Nanobody mutations against a winged helix-turn-helix protein

The target is a winged helix-turn-helix domain-containing protein.

Target sequence: MKRENILFKANEIRRKKALDNKWLLYDFIDKNPNMTGYEISKEINWTVGKVKFYATKLVKDKMINNETEVENNRVLIRYSGKPMKDFINWEEWNKL

Starting nanobody, numbered sequentially rather than by an antibody scheme: QVQLQESGGGLVQPGGSLRLSCAASGFTLNTAAMNWVRQAPGEGREWVSSIIAIGGSTYYADSVKGRFTIARDNVKNTLYLLMDSLKSDDTAVYYCARLYDVDAAYGSFSASWGQGTQVTVSS

Computed backbone of the complex, before any changes:
Amino acid sequence: MKRENILFKANEIRRKKALDNKWLLYDFIDKNPNMTGYEISKEINWTVGKVKFYATKLVKDKMINNETEVENNRVLIRYSGKPMKDFINWEEWNKL
Amino acid sequence: QVQLQESGGGLVQPGGSLRLSCAASGFTLNTAAMNWVRQAPGEGREWVSSIIAIGGSTYYADSVKGRFTIARDNVKNTLYLLMDSLKSDDTAVYYCARLYDVDAAYGSFSASWGQGTQVTVSS
Repeated sequence: MKRENILFKANEIRRKKALDNKWLLYDFIDKNPNMTGYEISKEINWTVGKVKFYATKLVKDKMINNETEVENNRVLIRYSGKPMKDFINWEEWNKL
Repeated sequence: QVQLQESGGGLVQPGGSLRLSCAASGFTLNTAAMNWVRQAPGEGREWVSSIIAIGGSTYYADSVKGRFTIARDNVKNTLYLLMDSLKSDDTAVYYCARLYDVDAAYGSFSASWGQGTQVTVSS
């Protein structure tokens, strides 16, 4: 019985989808800098929660910056992309 | 098993053009971020260009912007680098590279890359 293979394939599909969503958000943010998670959610038709989830991953991976500002006595977080050359460790490639 | 095979390099005069190819096997190009990286004699590797899986957006190093074009053919599973207006500074071994997560929890990337193809720009 190949039930373990079915679960393995389902997990691979989910991982690919997560990776695709991560790159999609990076590309959108880099092309449309200085937007909040709410503004981004409206433009790409994601929930605010989905935007925040992937934006947190992108910040952790050093692919985007977040900047805090105060507007109308509210704290807002705005995102901008980092250049492709800055977040990939090109020195590790030299060690290969 | 992932394999990448670069080709299309050669000797060309300044101002000339070349098209590099990278045949991929063991994975589908539309499921990865694909890159061209070059290494000039006695130097470290320099990122040249990237194309991401979703949407096909392209990115270029400032030194090649406007002169080079990255493209992929998902039917042939082949990545291309179209190089125009070549300069002596473009002389290098060119590698195609696939980026993938090594550890998704921590966001590290790793690469699979081929043996490279030599581009020499000389008058």

However plausible, the structures and binding effects described here are computed predictions, not measurements.

Trial 1. In the binder's CDR2, S57 hydrogen-bonds to target D27 and K31, while Y59 bonds to D27 and rests against target Y26 and M84. Are S to F at position 57 and Y to N at position 59 jointly beneficial? Result: No, they are predicted to be detrimental, and the starting design remains the template, the best design so far. No reliable pose emerges, but losing those hydrogen bonds may contribute.

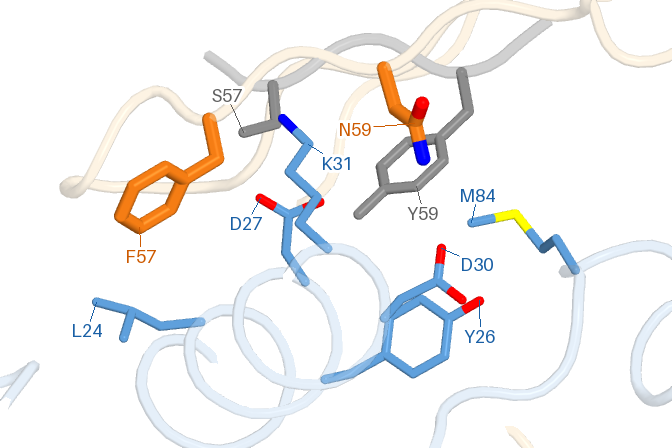
S to F at position 57 and Y to N at position 59 near target Y26, D27 and K31, with old side chains gray, new ones orange and target residues blue. Each close-up shows one of several predicted models, with close polar atoms joined by dashes; the description keeps to bonds found in a majority of the models.

Trial 2. Binder I54 lies against target D20 and L24. Is I to S at position 54 better, worse or a tie? Result: A predicted tie. Serine hydrogen-bonds to D20 through its side chain and backbone, while binder I52 leaves target D27. The new bonds may offset the lost packing.

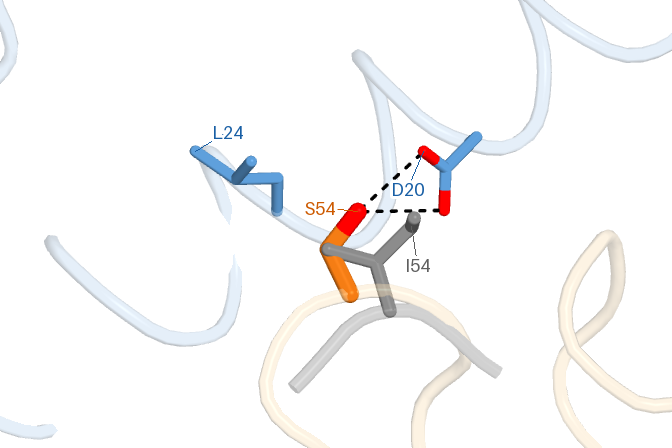
I to S at position 54, beside target D20 and L24.

Trial 3. Binder N35 grazes target W90, and binder L99 leans on target W93. With N to Q at position 35 and L to K at position 99, does binding go down? Result: Yes, predicted binding drops. The pose is uncertain; a charge beside tryptophan or crowding by the longer glutamine could be responsible.

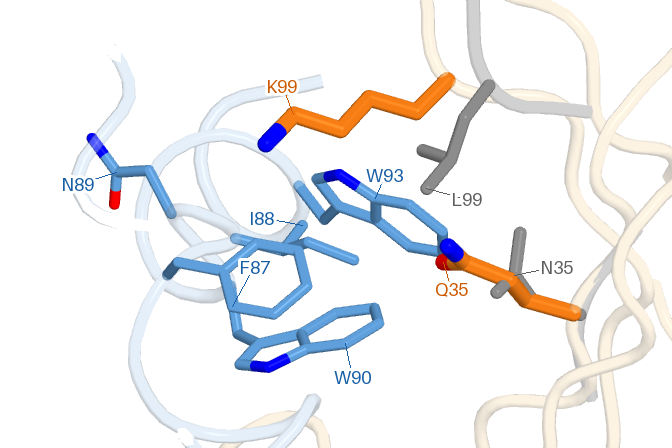
N to Q at position 35 and L to K at position 99, overlaid on the template's pose near target W90 and W93.

Trial 4. Binder I52 contacts target W23 and D27, and binder Y59 offers its hydroxyl to D27. Imagine I to R at position 52 with Y to F at position 59: how would affinity compare? Result: Predicted affinity is far lower than the template's. Without a dependable pose or separate tests, the bulky charge and the missing hydroxyl both remain suspects.

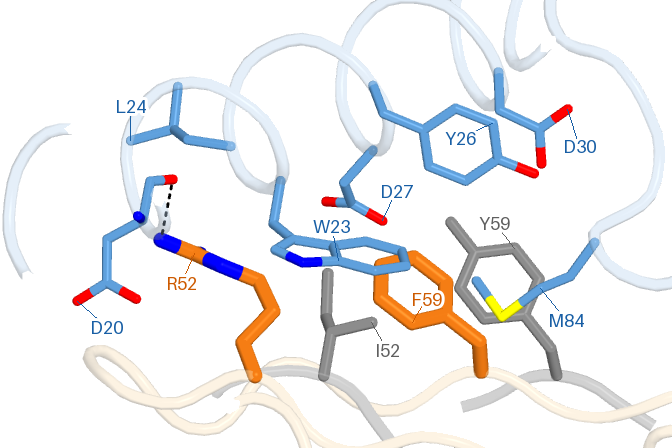
I to R at position 52 and Y to F at position 59, near target W23, Y26 and D27.

Trial 5. Binder Y59 spans target Y26, D27 and M84. Is Y to V at position 59 worth synthesizing for tighter binding? Result: No, it is expected to bind far worse. The variant cannot be placed confidently, but valine presumably lacks the reach to replace the ring, and its side chain cannot hydrogen-bond.

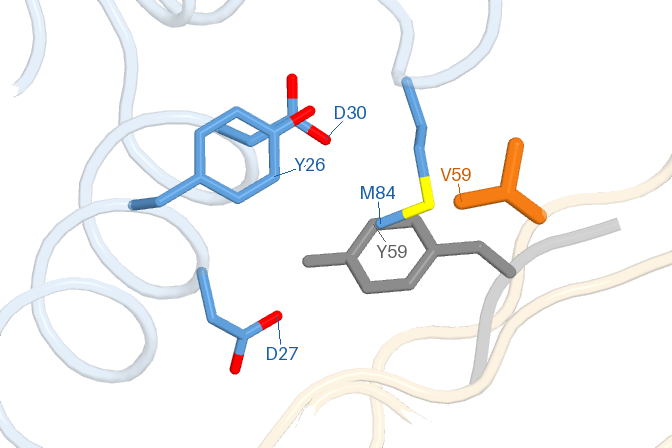
Y to V at position 59, with target Y26, D27 and M84.

Trial 6. Binder A97, at the base of CDR3, only brushes target W93. Does A to M at position 97 leave the target bound more firmly? Result: No, about as firmly in the prediction. Methionine reaches target I88, but this added hydrophobic contact brings no evident gain.

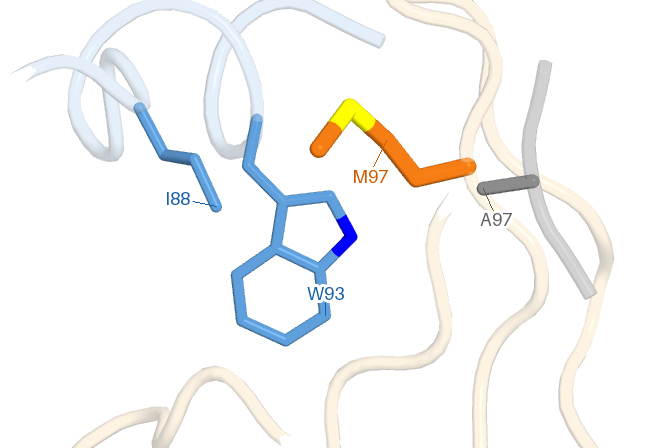
A to M at position 97, beside target I88 and W93.

Trial 7. The template still holds Y59 against target Y26, D27 and M84. Can Y to I at position 59 be regarded as beneficial? Result: No, it is computed to be detrimental. No trustworthy pose is available, yet every replacement so far fits a need for both the aromatic ring and its hydroxyl.

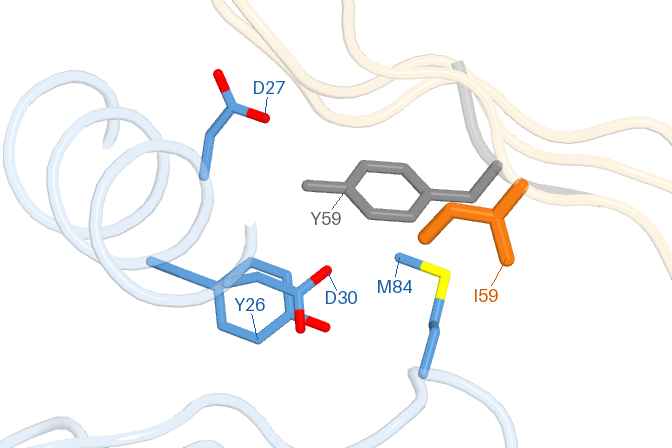
Y to I at position 59, with target Y26, D27 and M84.

Trial 8. Binder S57 hydrogen-bonds to target D27 and K31. Is S to D at position 57 better, worse or a tie? Result: Far worse, by prediction. The new contacts are unresolved, but repulsion from D27 plausibly outweighs any attraction to K31. A small, neutral hydroxyl can partner both charges.

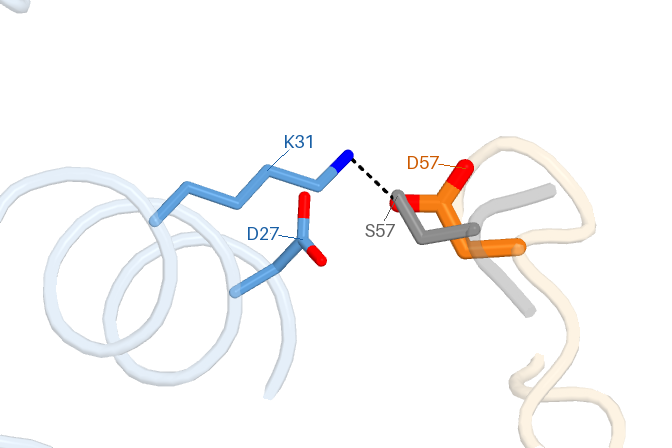
S to D at position 57, near target D27 and K31.

Trial 9. In the binder's CDR3, Y106 skims target D61, and F109 sits against target W23 and M63. With Y to P at position 106 and F to M at position 109, does binding go down? Result: No, predicted binding holds steady. Proline grazes target K60, while methionine keeps both partners and adds target F87, apparently an adequate hydrophobic substitute here. Binder I52 trades target D27 for M84, and binder W47 loses target W90.

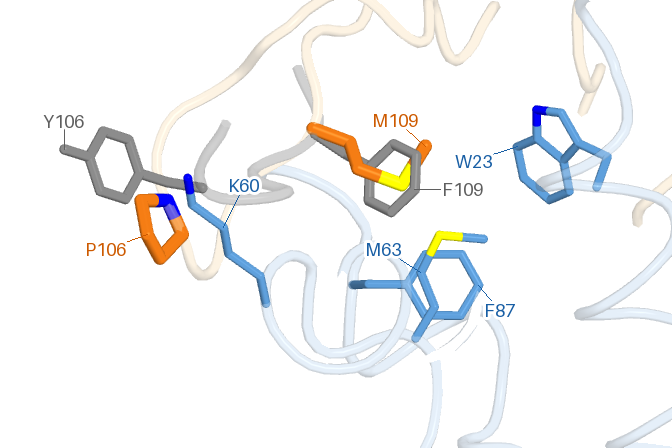
Y to P at position 106 and F to M at position 109 near target W23, K60, M63 and F87, with the template overlaid on the new pose.

Trial 10. Binder S50 nestles against target M84. Imagine the template altered only by S to Y at position 50: how would affinity compare? Result: Predicted affinity is lower. The variant has no convincing pose; tyrosine may simply be too large for this spot.

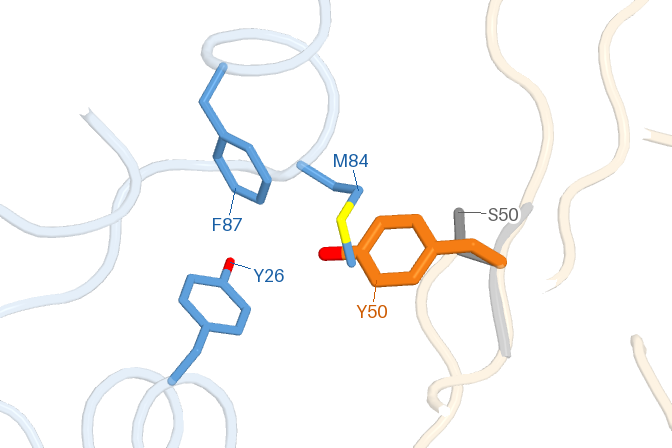
S to Y at position 50, overlaid on the template's pose near target Y26, M84 and F87.

Trial 11. Binder I52 touches target W23 and D27. Is I to L at position 52 worth making for tighter binding? Result: Probably not; predicted binding looks unchanged. Leucine keeps both contacts, as its similar size and chemistry would suggest, though binder R45 loses its hydrogen bond to the backbone of target W93.

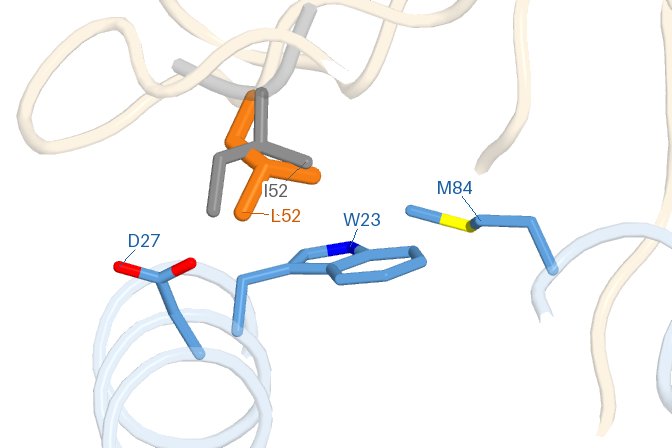
I to L at position 52, with target W23, D27 and M84.

Trial 12. Binder T31, in CDR1, rests on target K16. Does T to N at position 31 leave the target held more firmly? Result: No, the modelled hold is about the same. Asparagine also meets K16, so either small polar residue seems to serve.

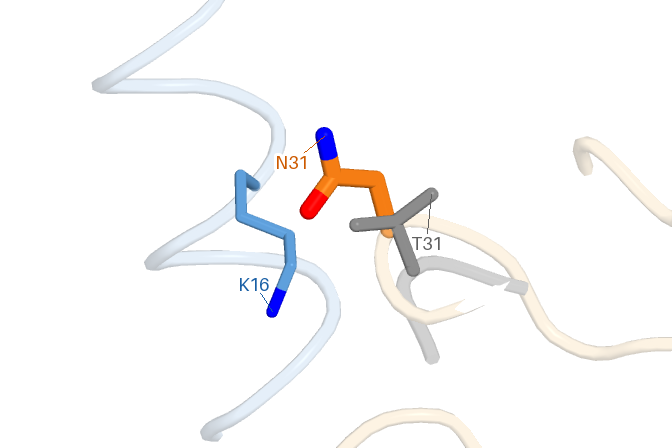
T to N at position 31, beside target K16.

Trial 13. Binder G55 has no stable target contact, and binder A111 touches target W93. Are G to V at position 55 and A to I at position 111 beneficial together? Result: Yes, the predicted benefit is large, and this variant becomes the template. Valine settles against target D27, while isoleucine lightly brushes target I88, N89 and W90. Binder I52 loses D27, and binder R45 loses its bond to the W93 backbone. Added nonpolar surface may help, but neither mutation can be credited alone.

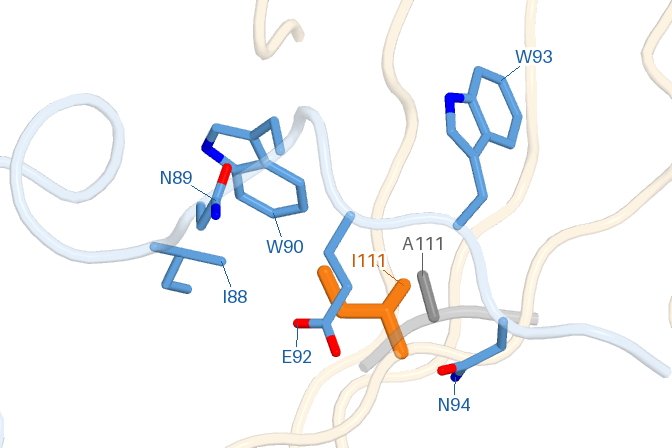
A to I at position 111, near target I88, N89, W90 and W93.

Trial 14. Binder V55 now contacts target D27, and binder F109 contacts target W23 and M63. Is V to G at position 55 with F to M at position 109 better, worse or a tie? Result: Worse in the prediction. Glycine loses the contact, and methionine only skims target K22, W23 and D61, although binder I52 regains D27 and binder I111 settles on target I88. Since methionine is tolerated in trial 9, losing valine may be the cause, but this pair cannot establish that.

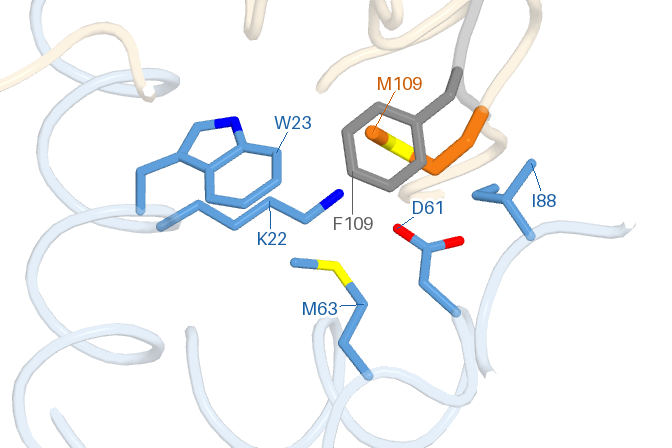
F to M at position 109, near target K22, W23, D61 and M63.

Trial 15. Binder D103 makes no lasting contact with the target. With D to N at position 103, does binding go down? Result: No, computed binding holds steady. Asparagine finds no partner either, which probably explains why removing the charge matters little.

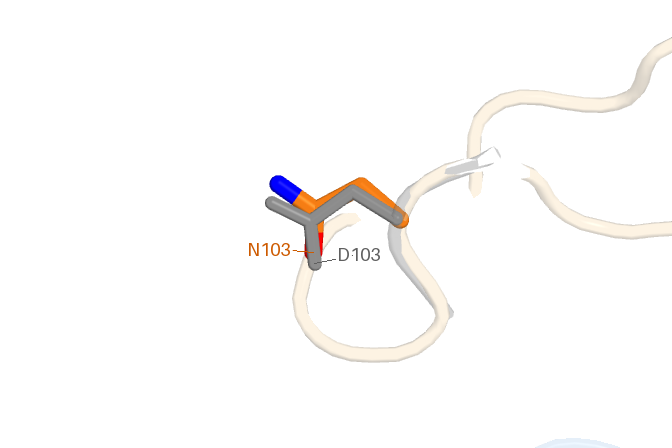
D to N at position 103, with no target residue close enough to draw.

Trial 16. Binder Y100, in CDR3, scarcely reaches target L19. Imagine only Y to L at position 100: how would affinity compare? Result: Predicted affinity is higher, and the mutation joins the template. Leucine fits against L19, and its backbone hydrogen-bonds to target W23. Binder V102 gains a backbone hydrogen bond to target K22 and contacts with target M63 and F87, while binder F109 leaves W23 and M63. The smaller side chain seems to let the loop seat more closely.

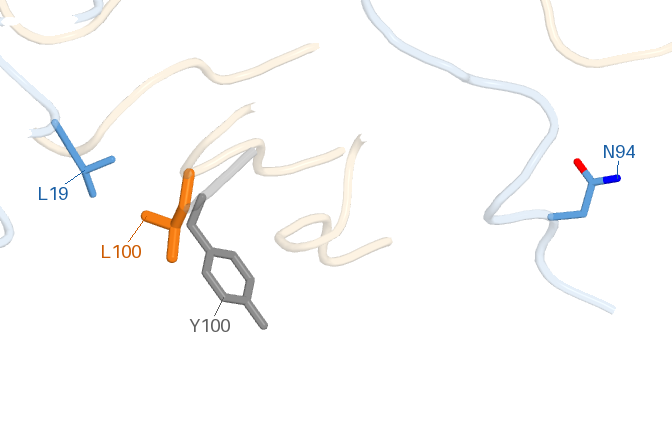
Y to L at position 100, with target L19 and N94.

Trial 17. Binder A33 touches target W23. Binder D101 lies against target L19 and forms a salt bridge with target K22, though near the like-charged target D61. Is A to K at position 33 with D to Y at position 101 worth synthesizing for tighter binding? Result: No, it is expected to bind far worse. Lysine contacts target W23 and M84, but tyrosine only grazes L19. Binder T31 gains target K16, while binder I52, L99 and L100 lose links to target Y26, I88 and W23, respectively. The lost salt bridge, a charge in hydrophobic surroundings, or both may be to blame.

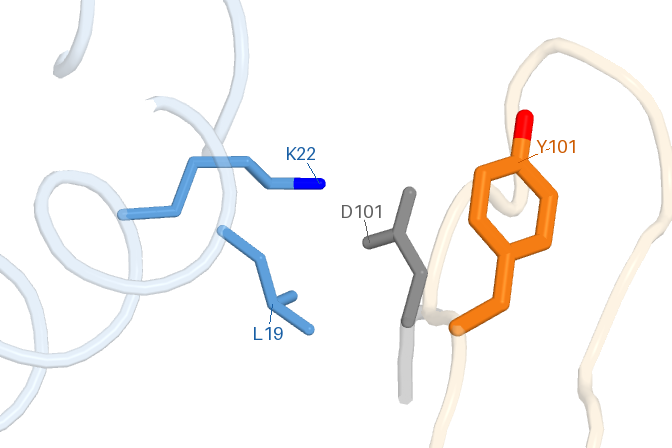
D to Y at position 101, beside target L19 and K22.

The best design comes from trial 16 and carries G to V at position 55, Y to L at position 100 and A to I at position 111. It is predicted to bind far better than the start, with moderate confidence in the modelled interface.

Final sequence: QVQLQESGGGLVQPGGSLRLSCAASGFTLNTAAMNWVRQAPGEGREWVSSIIAIVGSTYYADSVKGRFTIARDNVKNTLYLLMDSLKSDDTAVYYCARLLDVDAAYGSFSISWGQGTQVTVSS

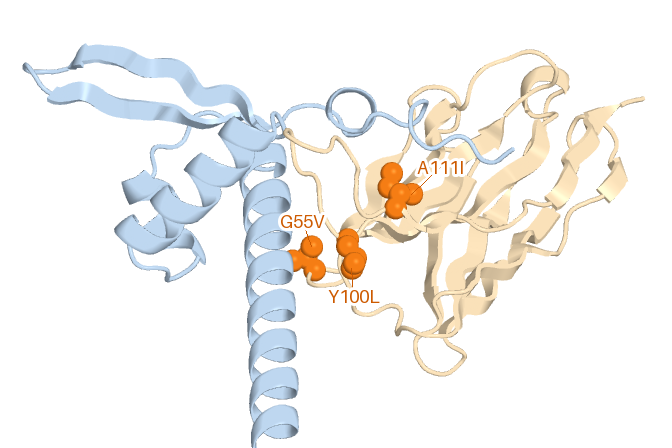
The final complex, with the target pale blue, the binder pale orange and side chains that differ from the start as orange spheres.

The predictions favor a binder that covers the target's hydrophobic residues and hydrogen-bonds to charged neighbors. In the binder's CDR2, they favor tyrosine at 59 against target Y26, D27 and M84, a small neutral hydroxyl at 57 for target D27 and K31, a small residue at 50 and an aliphatic one at 52. In CDR3, they favor leucine at 100 against target L19, with binder L99 and V102 covering target W23 and binder D101 pairing with target K22. Binder V55 and I111 are favored as a pair. The binder's framework residues V37, R45, W47 and W113 together cover target W90 and W93, though no trial tests them.

The predictions argue against aliphatic replacements for binder Y59, an acid at 57 and a large ring at 50. Less certainly, because each comes with a second mutation, they also disfavor positive charges at binder positions 33, 52 and 99.